The starting design was an 80-residue minibinder that laid two helices and an N-terminal loop against a largely helical surface of a DUF4062 domain-containing protein from Pseudomonadota.

Target sequence: MTQTIFVSSTFIDLEAHRRLVRDAIARLELTFKAMEFFGALPDTPKAECLRLVRASNIFVGIIGMRYGFIDPDDGKSMTQLEYEEAQAIRLPTLMYLIDEEHHPVLPKFVDTGAGAEKLLAFKGQLKKAHVVNAFSSPEDLAAKVTQDVVRLVGAMDKAPGAQVLPQLAATATRMHRLTPPRFAFLKGKVAGACTQDVPDSVLHESLGFLLGGDNMAAAFTLSRGTPMSLDDAIDSLMRIEKILMELVKDAQAAREDDTPDDHIAQAD

Starting binder: SSEGFDFDDDDEMMEFVKDLIKEYESNVIDLEEYRDSLSPNYSKRIEKIEEYIEELREYIRDLKEILEKLEERKEEREES

Structure prediction before any mutation:
């Protein structure tokens, strides 16, 4: 399975950084996703950028001395919104902060005022949430990203014995309940619950998580494997859950009707 | 024609319902943790997650009622 890496940063101040990181990811035979591959459209929708984050397997955040344009609706830069989306769907996350003491920066690439205040707060948040890595040049960054991605992808690709993941244990539990006949049946029953077509493999995995007691993993799976927003995925799961409960209630009702005679059973 | 939900006997259905209750209780905990991890700025998503939690709690109550009926039916068979 080819891992897809979303790279998030401000652009004009970090062009060399993004290029060297892209080249590093390409040498690892992994898929790089970022805004610059889709052309420079001034009005590229915020929703499309967040969809690209959700469609990725790994989030790489690169923070320089610019916070970026502050979205008036959210009060946050696009970089911060992309990071928050990655956290909301629990993507594996690698964060890199510029070494303010050793990395030369042109003055025009240093935000001031409200942007600087927001950037300082965001960097503080990141340092509390992650073991961040610092970089002092584009080449230093690319080397660190390469090492960290190799380590992370290697851990993700290894057999169960190397990781012993809770996800693997949950997957084994889910597969016990989601037999091929049960999946084929449920697929037919839930076909109208989603607002969009869902590939069989995505639906199978999502239902496996749902029946295995991990609703947010089910929602993340739907959102990652389709154009659905996470909110649309949650809505779809709520409808699916209702269908499942109706199926259980119907099965119980059918068994009560199979009892030949309650009067006879009570007399025994 | 419900091949996926055609239980052979009450014991099989009881085990399925017991497992589903356990999983739904785990789901409520996961959703509560996710809700608590969200910034207050995600108010619409927080409300949606709270609605989902309430629906699961209702489903857990319904499943426990089903389990109680199955257990009563089993006790009646063993008494005869």
């Amino acid at each position: 399975m080819t891992q897809t890496i979303f790279v998030s940063s401000t652009f004009i101040d970090l062009e060399a950084h993004r290029r060297l990181v892209r080249d590093a990811i390409a040498r690892l035979e992994l898929t790089f996703k970022a805004m610059e591959f889709f052309g420079a459209l001034p009005d590229t929708p915020k929703a499309e950028c967040l969809r690209l984050v959700r469609a990725s397997n790994i989030f790489v955040g690169i923070i320089g001395m610019r916070y970026g344009f502050i979205d008036p609706d959210d009060g946050k830069s696009m970089t911060q919104l992309e990071y928050e989306e990655a956290q909301a769907i629990r993507l594996p996350t690698l964060m890199y902060l510029i070494d303010e003491e050793h990395h030369p920066v042109l003055p025009k690439f240093v935000d001031t005022g409200a942007g600087a205040e927001k950037l300082l707060a965001f960097k503080g948040q990141l340092k509390k949430a992650h073991v961040v890595n610092a970089f002092s040049s584009p080449e230093d960054l690319a080397a660190k990203v390469t090492q960290d991605v190799v380590r992370l992808v290697g851990a993700m690709d290894k057999a169960p014995g190397a990781q012993v993941l809770p996800q693997l244990a949950a997957t084994a539990t889910r597969m016990h309940r989601l037999t091929p006949p049960r999946f084929a049946f449920l697929k037919g029953k839930v076909a109208g619950a989603c607002t969009q077509d869902v590939p069989d493999s995505v639906l199978h995995e999502s239902l496996g998580f749902l029946l295995g007691g991990d609703n947010m993993a089910a929602a993340f799976t739907l959102s990652r494997g389709t154009p659905m927003s996470l909110d649309d995925a949650i809505d779809s799961l709520m409808r699916i859950e209702k269908i499942l409960m109706e199926l259980v209630k119907d099965a119980q009702a059918a068994r009560e009707d199979d009892t030949p005679d309650d009067h006879i059973a009570q007399a025994d | 024609s419900s091949e996926g939900f055609d239980f052979d006997d009450d014991d099989e259905m009881m085990e399925f319902v017991k497992d589903l209750i356990k999983e739904y209780e785990s789901n409520v905990i996961d959703l509560e943790e996710y809700r608590d991890s969200l910034s207050p700025n995600y108010s619409k998503r927080i409300e949606k997650i709270e609605e989902y939690i309430e629906e699961l709690r209702e489903y857990i109550r319904d499943l426990k009622e089903i389990l109680e009926k199955l257990e009563e039916r089993k006790e009646e068979r063993e008494e005869s």

In the binder's loop, F5 rested among the target's hydrophobic F185, L186, L244, L247 and V248. Helix 1 crossed the target loop around G213, while helix 2 followed the target from L230 to R255, forming salt bridges along the way. All structures and binding outcomes here are computed predictions that await experimental testing.

## Step 1: R45K+Y59M

R45K+Y59M was predicted to bind far worse than the starting design, which remained the current lead. On helix 2, K45 kept the salt bridge to target D231 but lost target L230, and M59 exchanged target E241 for K242. The binder shifted, and its Y24 lost a hydrogen bond to target E241. This comparison could not separate the two substitutions.

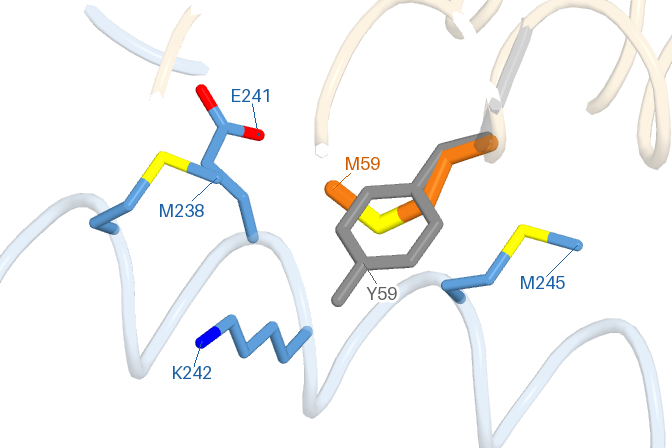
Y59M beside target M238, E241, K242 and M245, with the old side chain gray, the new one orange and target residues blue. The close-ups each come from a single predicted structure, whose polar contacts are dashed; the discussion ignores those that don't recur across predictions.

## Step 2: L70F

L70F left predicted binding essentially unchanged and was not kept. Late in helix 2, phenylalanine preserved leucine's contact with target Q252 and also reached R255, while binder I66 lost target K249. The two changes may have offset each other.

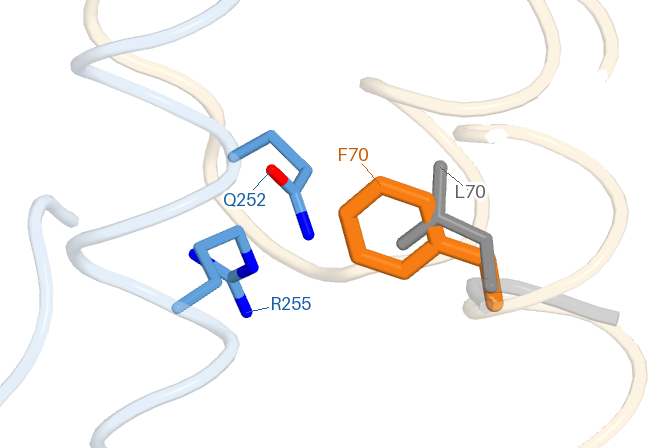
L70F with target Q252 and R255.

## Step 3: F16E+I66Q

F16E+I66Q brought a large predicted loss and was discarded. Previously, F16 in helix 1 had grazed target R182 and V248, and I66 in helix 2 had lain against target K249 and Q252. The variant could not be placed reliably, so its contacts were unknown. Making two hydrophobic side chains polar may have weakened the interface or the binder's fold.

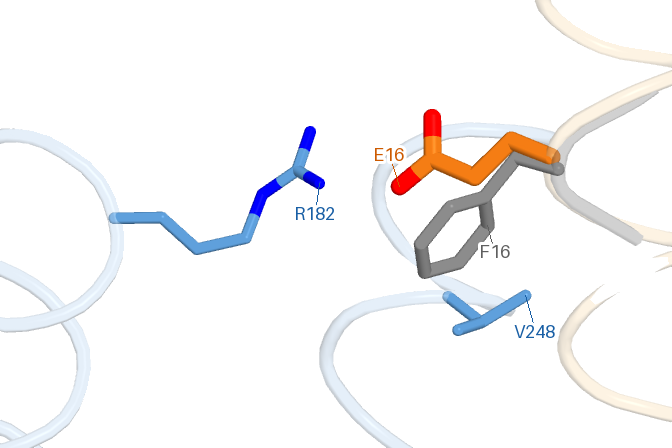
F16E overlaid on the earlier pose, near target R182 and V248.

## Step 4: E55L

E55L outperformed the starting design in silico and became the current lead. The helix 2 glutamate had only brushed target M238, whereas leucine packed against it, and binder Y59 gained contact with target K242. A nonpolar side chain probably suited the methionine better than a carboxylate, which is costly to remove from water.

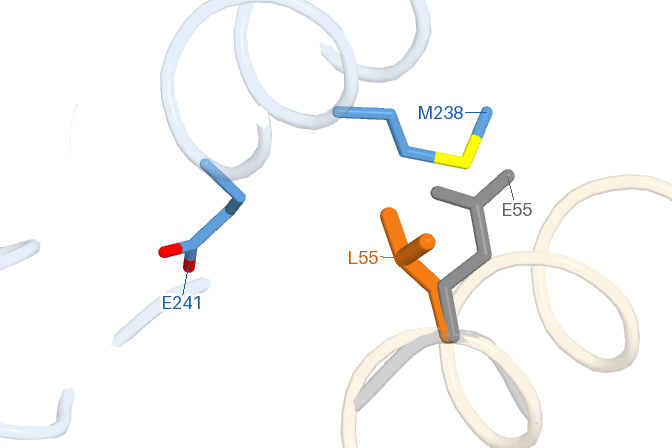
E55L with target M238 and E241.

## Step 5: D9L

D9L underperformed the current lead by a wide margin in silico and was dropped. Both side chains at this loop position made only marginal contact with target R255. However, the pose moved, and the backbone of binder G4 and F7 lost hydrogen bonds to target R182 and R255, respectively. Aspartate may have organized the loop or stabilized the start of helix 1.

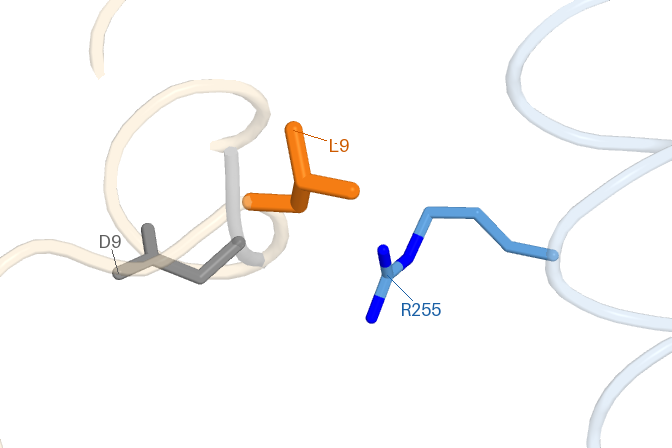
D9L beside target R255.

## Step 6: Y24K+Y59Q

Y24K+Y59Q gave a predicted gain and joined E55L in the current lead. In helix 1, K24 replaced tyrosine's hydrogen bond to target E241 with a salt bridge. In helix 2, Q59 retained packing against target E241 and M245 and added a hydrogen bond to the E241 backbone, while contact with target K242 passed to binder L55. Better polar pairing around this glutamate plausibly helped, although neither substitution was tested alone.

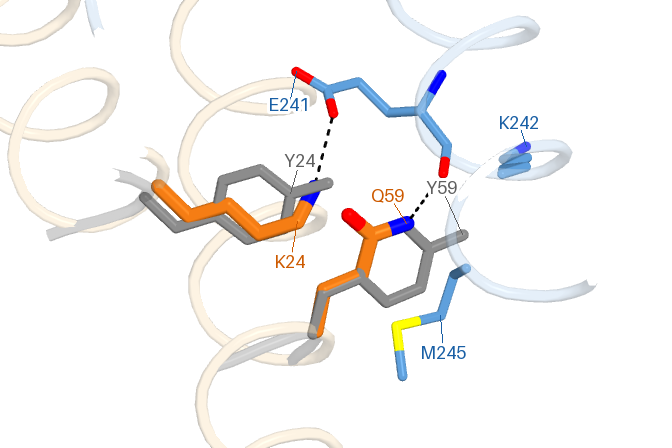
Y24K+Y59Q with target E241, K242 and M245.

## Step 7: L31T

L31T performed on a par with the current lead in silico and was not adopted. The helix 1 leucine had touched target N215 and M216; threonine instead hydrogen-bonded to N215. Binder I49 picked up target M216, perhaps compensating, while binder F5 lost target F185.

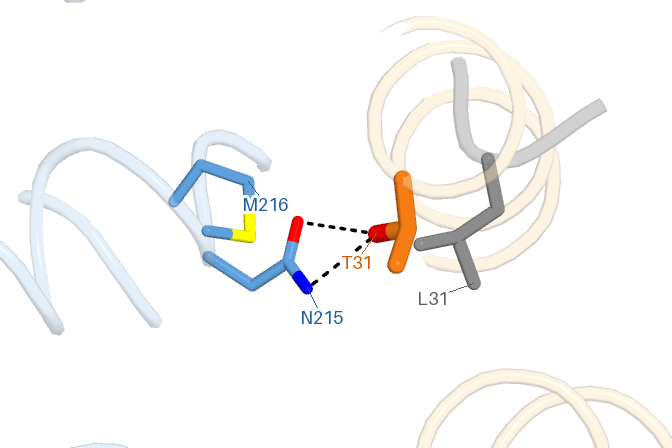
L31T with target N215 and M216.

## Step 8: Y34A+K48R

Y34A+K48R was predicted to bind worse, so the current lead stood. A34 in helix 1 still touched target M216. R48 in helix 2 kept the salt bridge to target D235 but lost lysine's contacts with target I234 and M238, and the binder moved. Reduced nonpolar packing at either position could have been responsible.

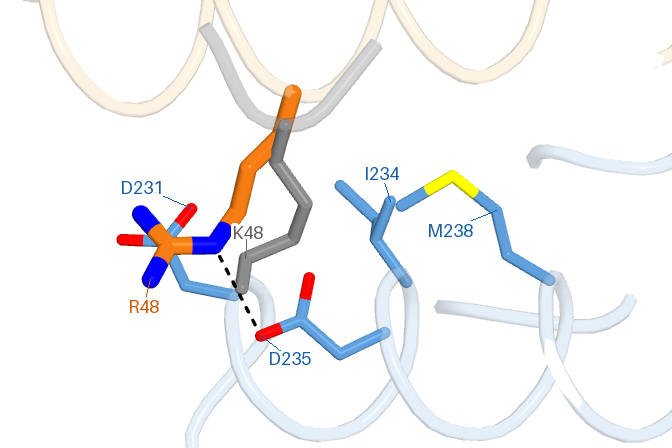
K48R with target D231, I234, D235 and M238.

## Step 9: E3L+L56N

E3L+L56N made no appreciable difference to predicted binding and was set aside. In the loop, L3 settled against target P181, which glutamate had scarcely reached. In helix 2, N56 traded packing against target E241 for a hydrogen bond to target N215. Binder F5 lost target F185, and the exchanges may have roughly balanced.

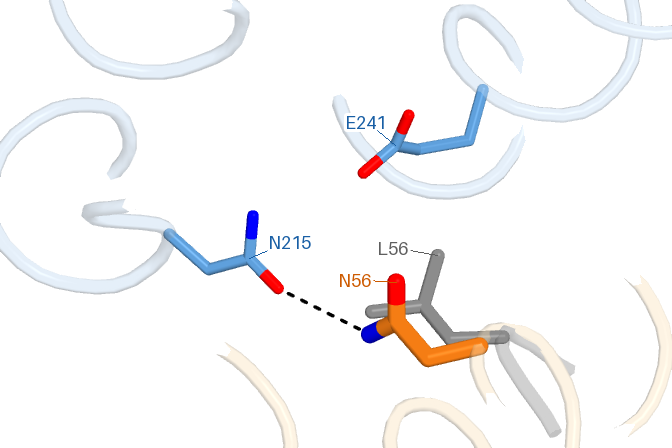
L56N with target N215 and E241.

## Step 10: N41E+Y52V

A large predicted loss followed N41E+Y52V, which was rejected. Binder loop position 41 had no consistent target contact before or after. In helix 2, valine kept target N215 and M238 but gave up tyrosine's contacts with I234, L237 and E241, including the hydrogen bond, and the pose changed. The shorter reach of valine was the likelier cause, although N41E could have contributed.

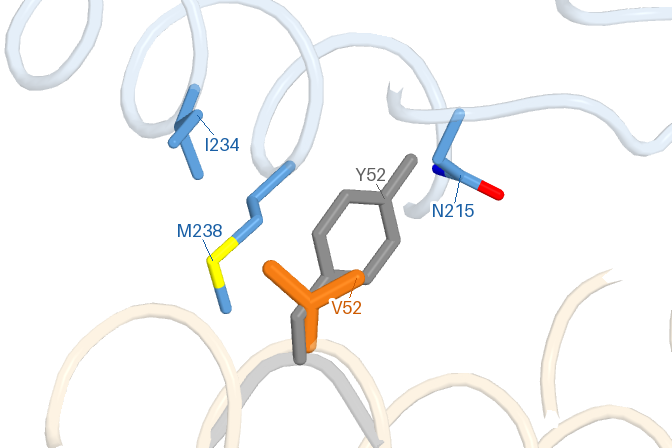
Y52V with target N215, I234 and M238.

## Step 11: E23R+R45K

E23R+R45K was predicted to bind far worse and was not retained. R23 in helix 1 stayed against target G212 and G213 but lacked glutamate's bonds to target R177 and the G213 backbone. K45 lost target L230 and the salt bridge to D231, and the binder shifted. Placing a positive charge near target R177 may have added repulsion.

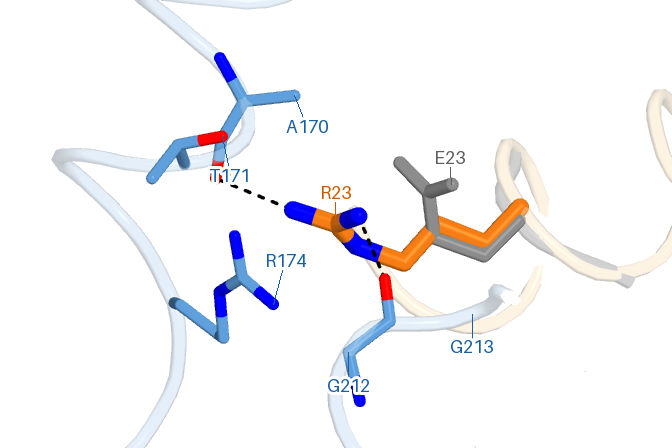
E23R with target R174, G212 and G213.

## Step 12: R45K

R45K alone underperformed in silico, leaving the current lead in place. Arginine had packed against target L230 and formed a salt bridge with D231, whereas lysine hardly reached D231. Arginine's length and broad guanidinium group therefore seemed to matter beyond its charge. The predicted loss was smaller than in step 11, suggesting that E23R had done additional harm there.

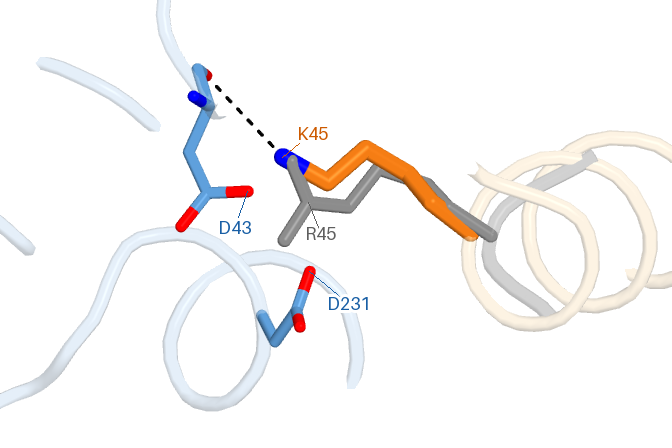
R45K with target D43 and D231.

## Step 13: D6E+E23V

D6E+E23V was predicted to bind better and was carried into the current lead. Unlike D6, E6 engaged the target, through a backbone hydrogen bond to R182. V23 gave up glutamate's bonds to target R177 and G213 and packed against the hydrophobic M175 and L211 instead. Binder F7 also gained target R182 while losing its hydrogen bond to R255. Either the new nonpolar packing or the rearranged loop could have supplied the benefit.

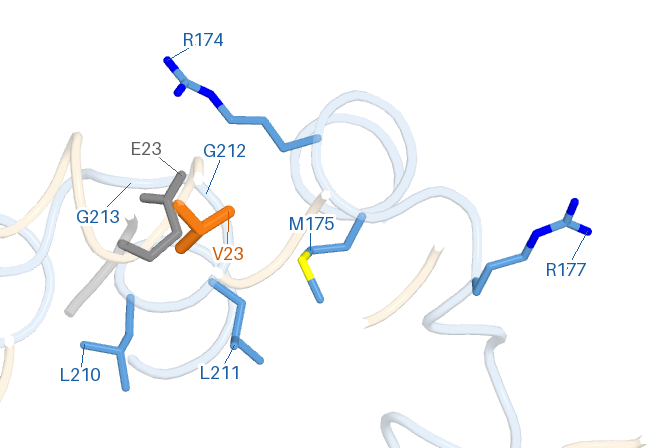
E23V with target M175, R177, L211 and G213.

## Step 14: E15D+Y52M

E15D+Y52M produced a predicted loss and was not kept. The shorter D15 in helix 1 no longer contacted target R177. M52 held target I234 and M238 and gained N215, but lost L237 and the hydrogen bond to E241. The binder's loop also loosened from target R182 and F185. As in step 10, a preference for tyrosine was plausible but not isolated.

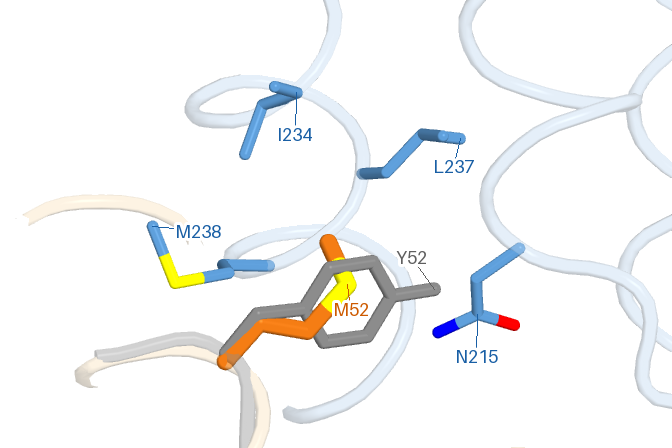
Y52M with target N215, I234, L237 and M238.

## The resulting design

The best design came from step 13 and carried D6E+E23V+Y24K+E55L+Y59Q. It was predicted to bind far better than the start, with a confidently modelled interface.

Final binder: SSEGFEFDDDDEMMEFVKDLIKVKESNVIDLEEYRDSLSPNYSKRIEKIEEYIELLREQIRDLKEILEKLEERKEEREES

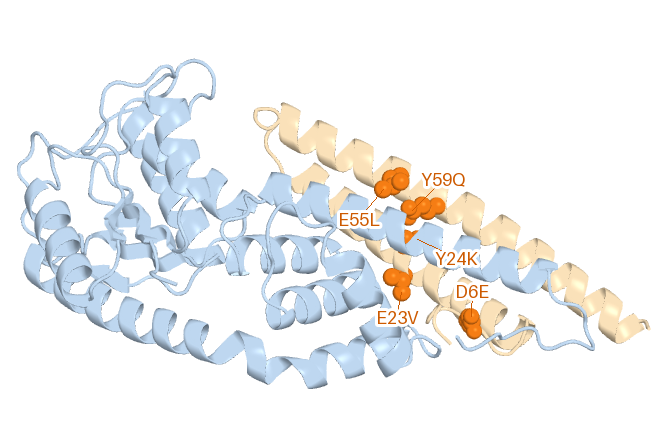
The final complex, with the target pale blue, the binder pale orange and side chains that differ from the start as orange spheres.

The predictions favored hydrophobic binder side chains at three sites: F5 against target F185, L186, L244 and L247; F16, L20 and V23 around target M175; and L55 on target M238. Binder Y52 combined packing on target I234, L237 and M238 with a hydrogen bond to E241. Around that target glutamate, the binder's positive K24 and hydrogen-bonding Q59 were favored as a pair. The binder's basic R45 and K48 matched target D231 and D235, while its acidic D10, E12 and D62 met target R255, R182 and K249.

Single substitutions argued against lysine at binder position 45 and leucine at position 9, even though the latter hardly touched the target. With less certainty, because the substitutions came in pairs, the predictions also disfavored replacing binder Y52, placing arginine at position 23, making F16 and I66 polar together, and combining Y34A with K48R.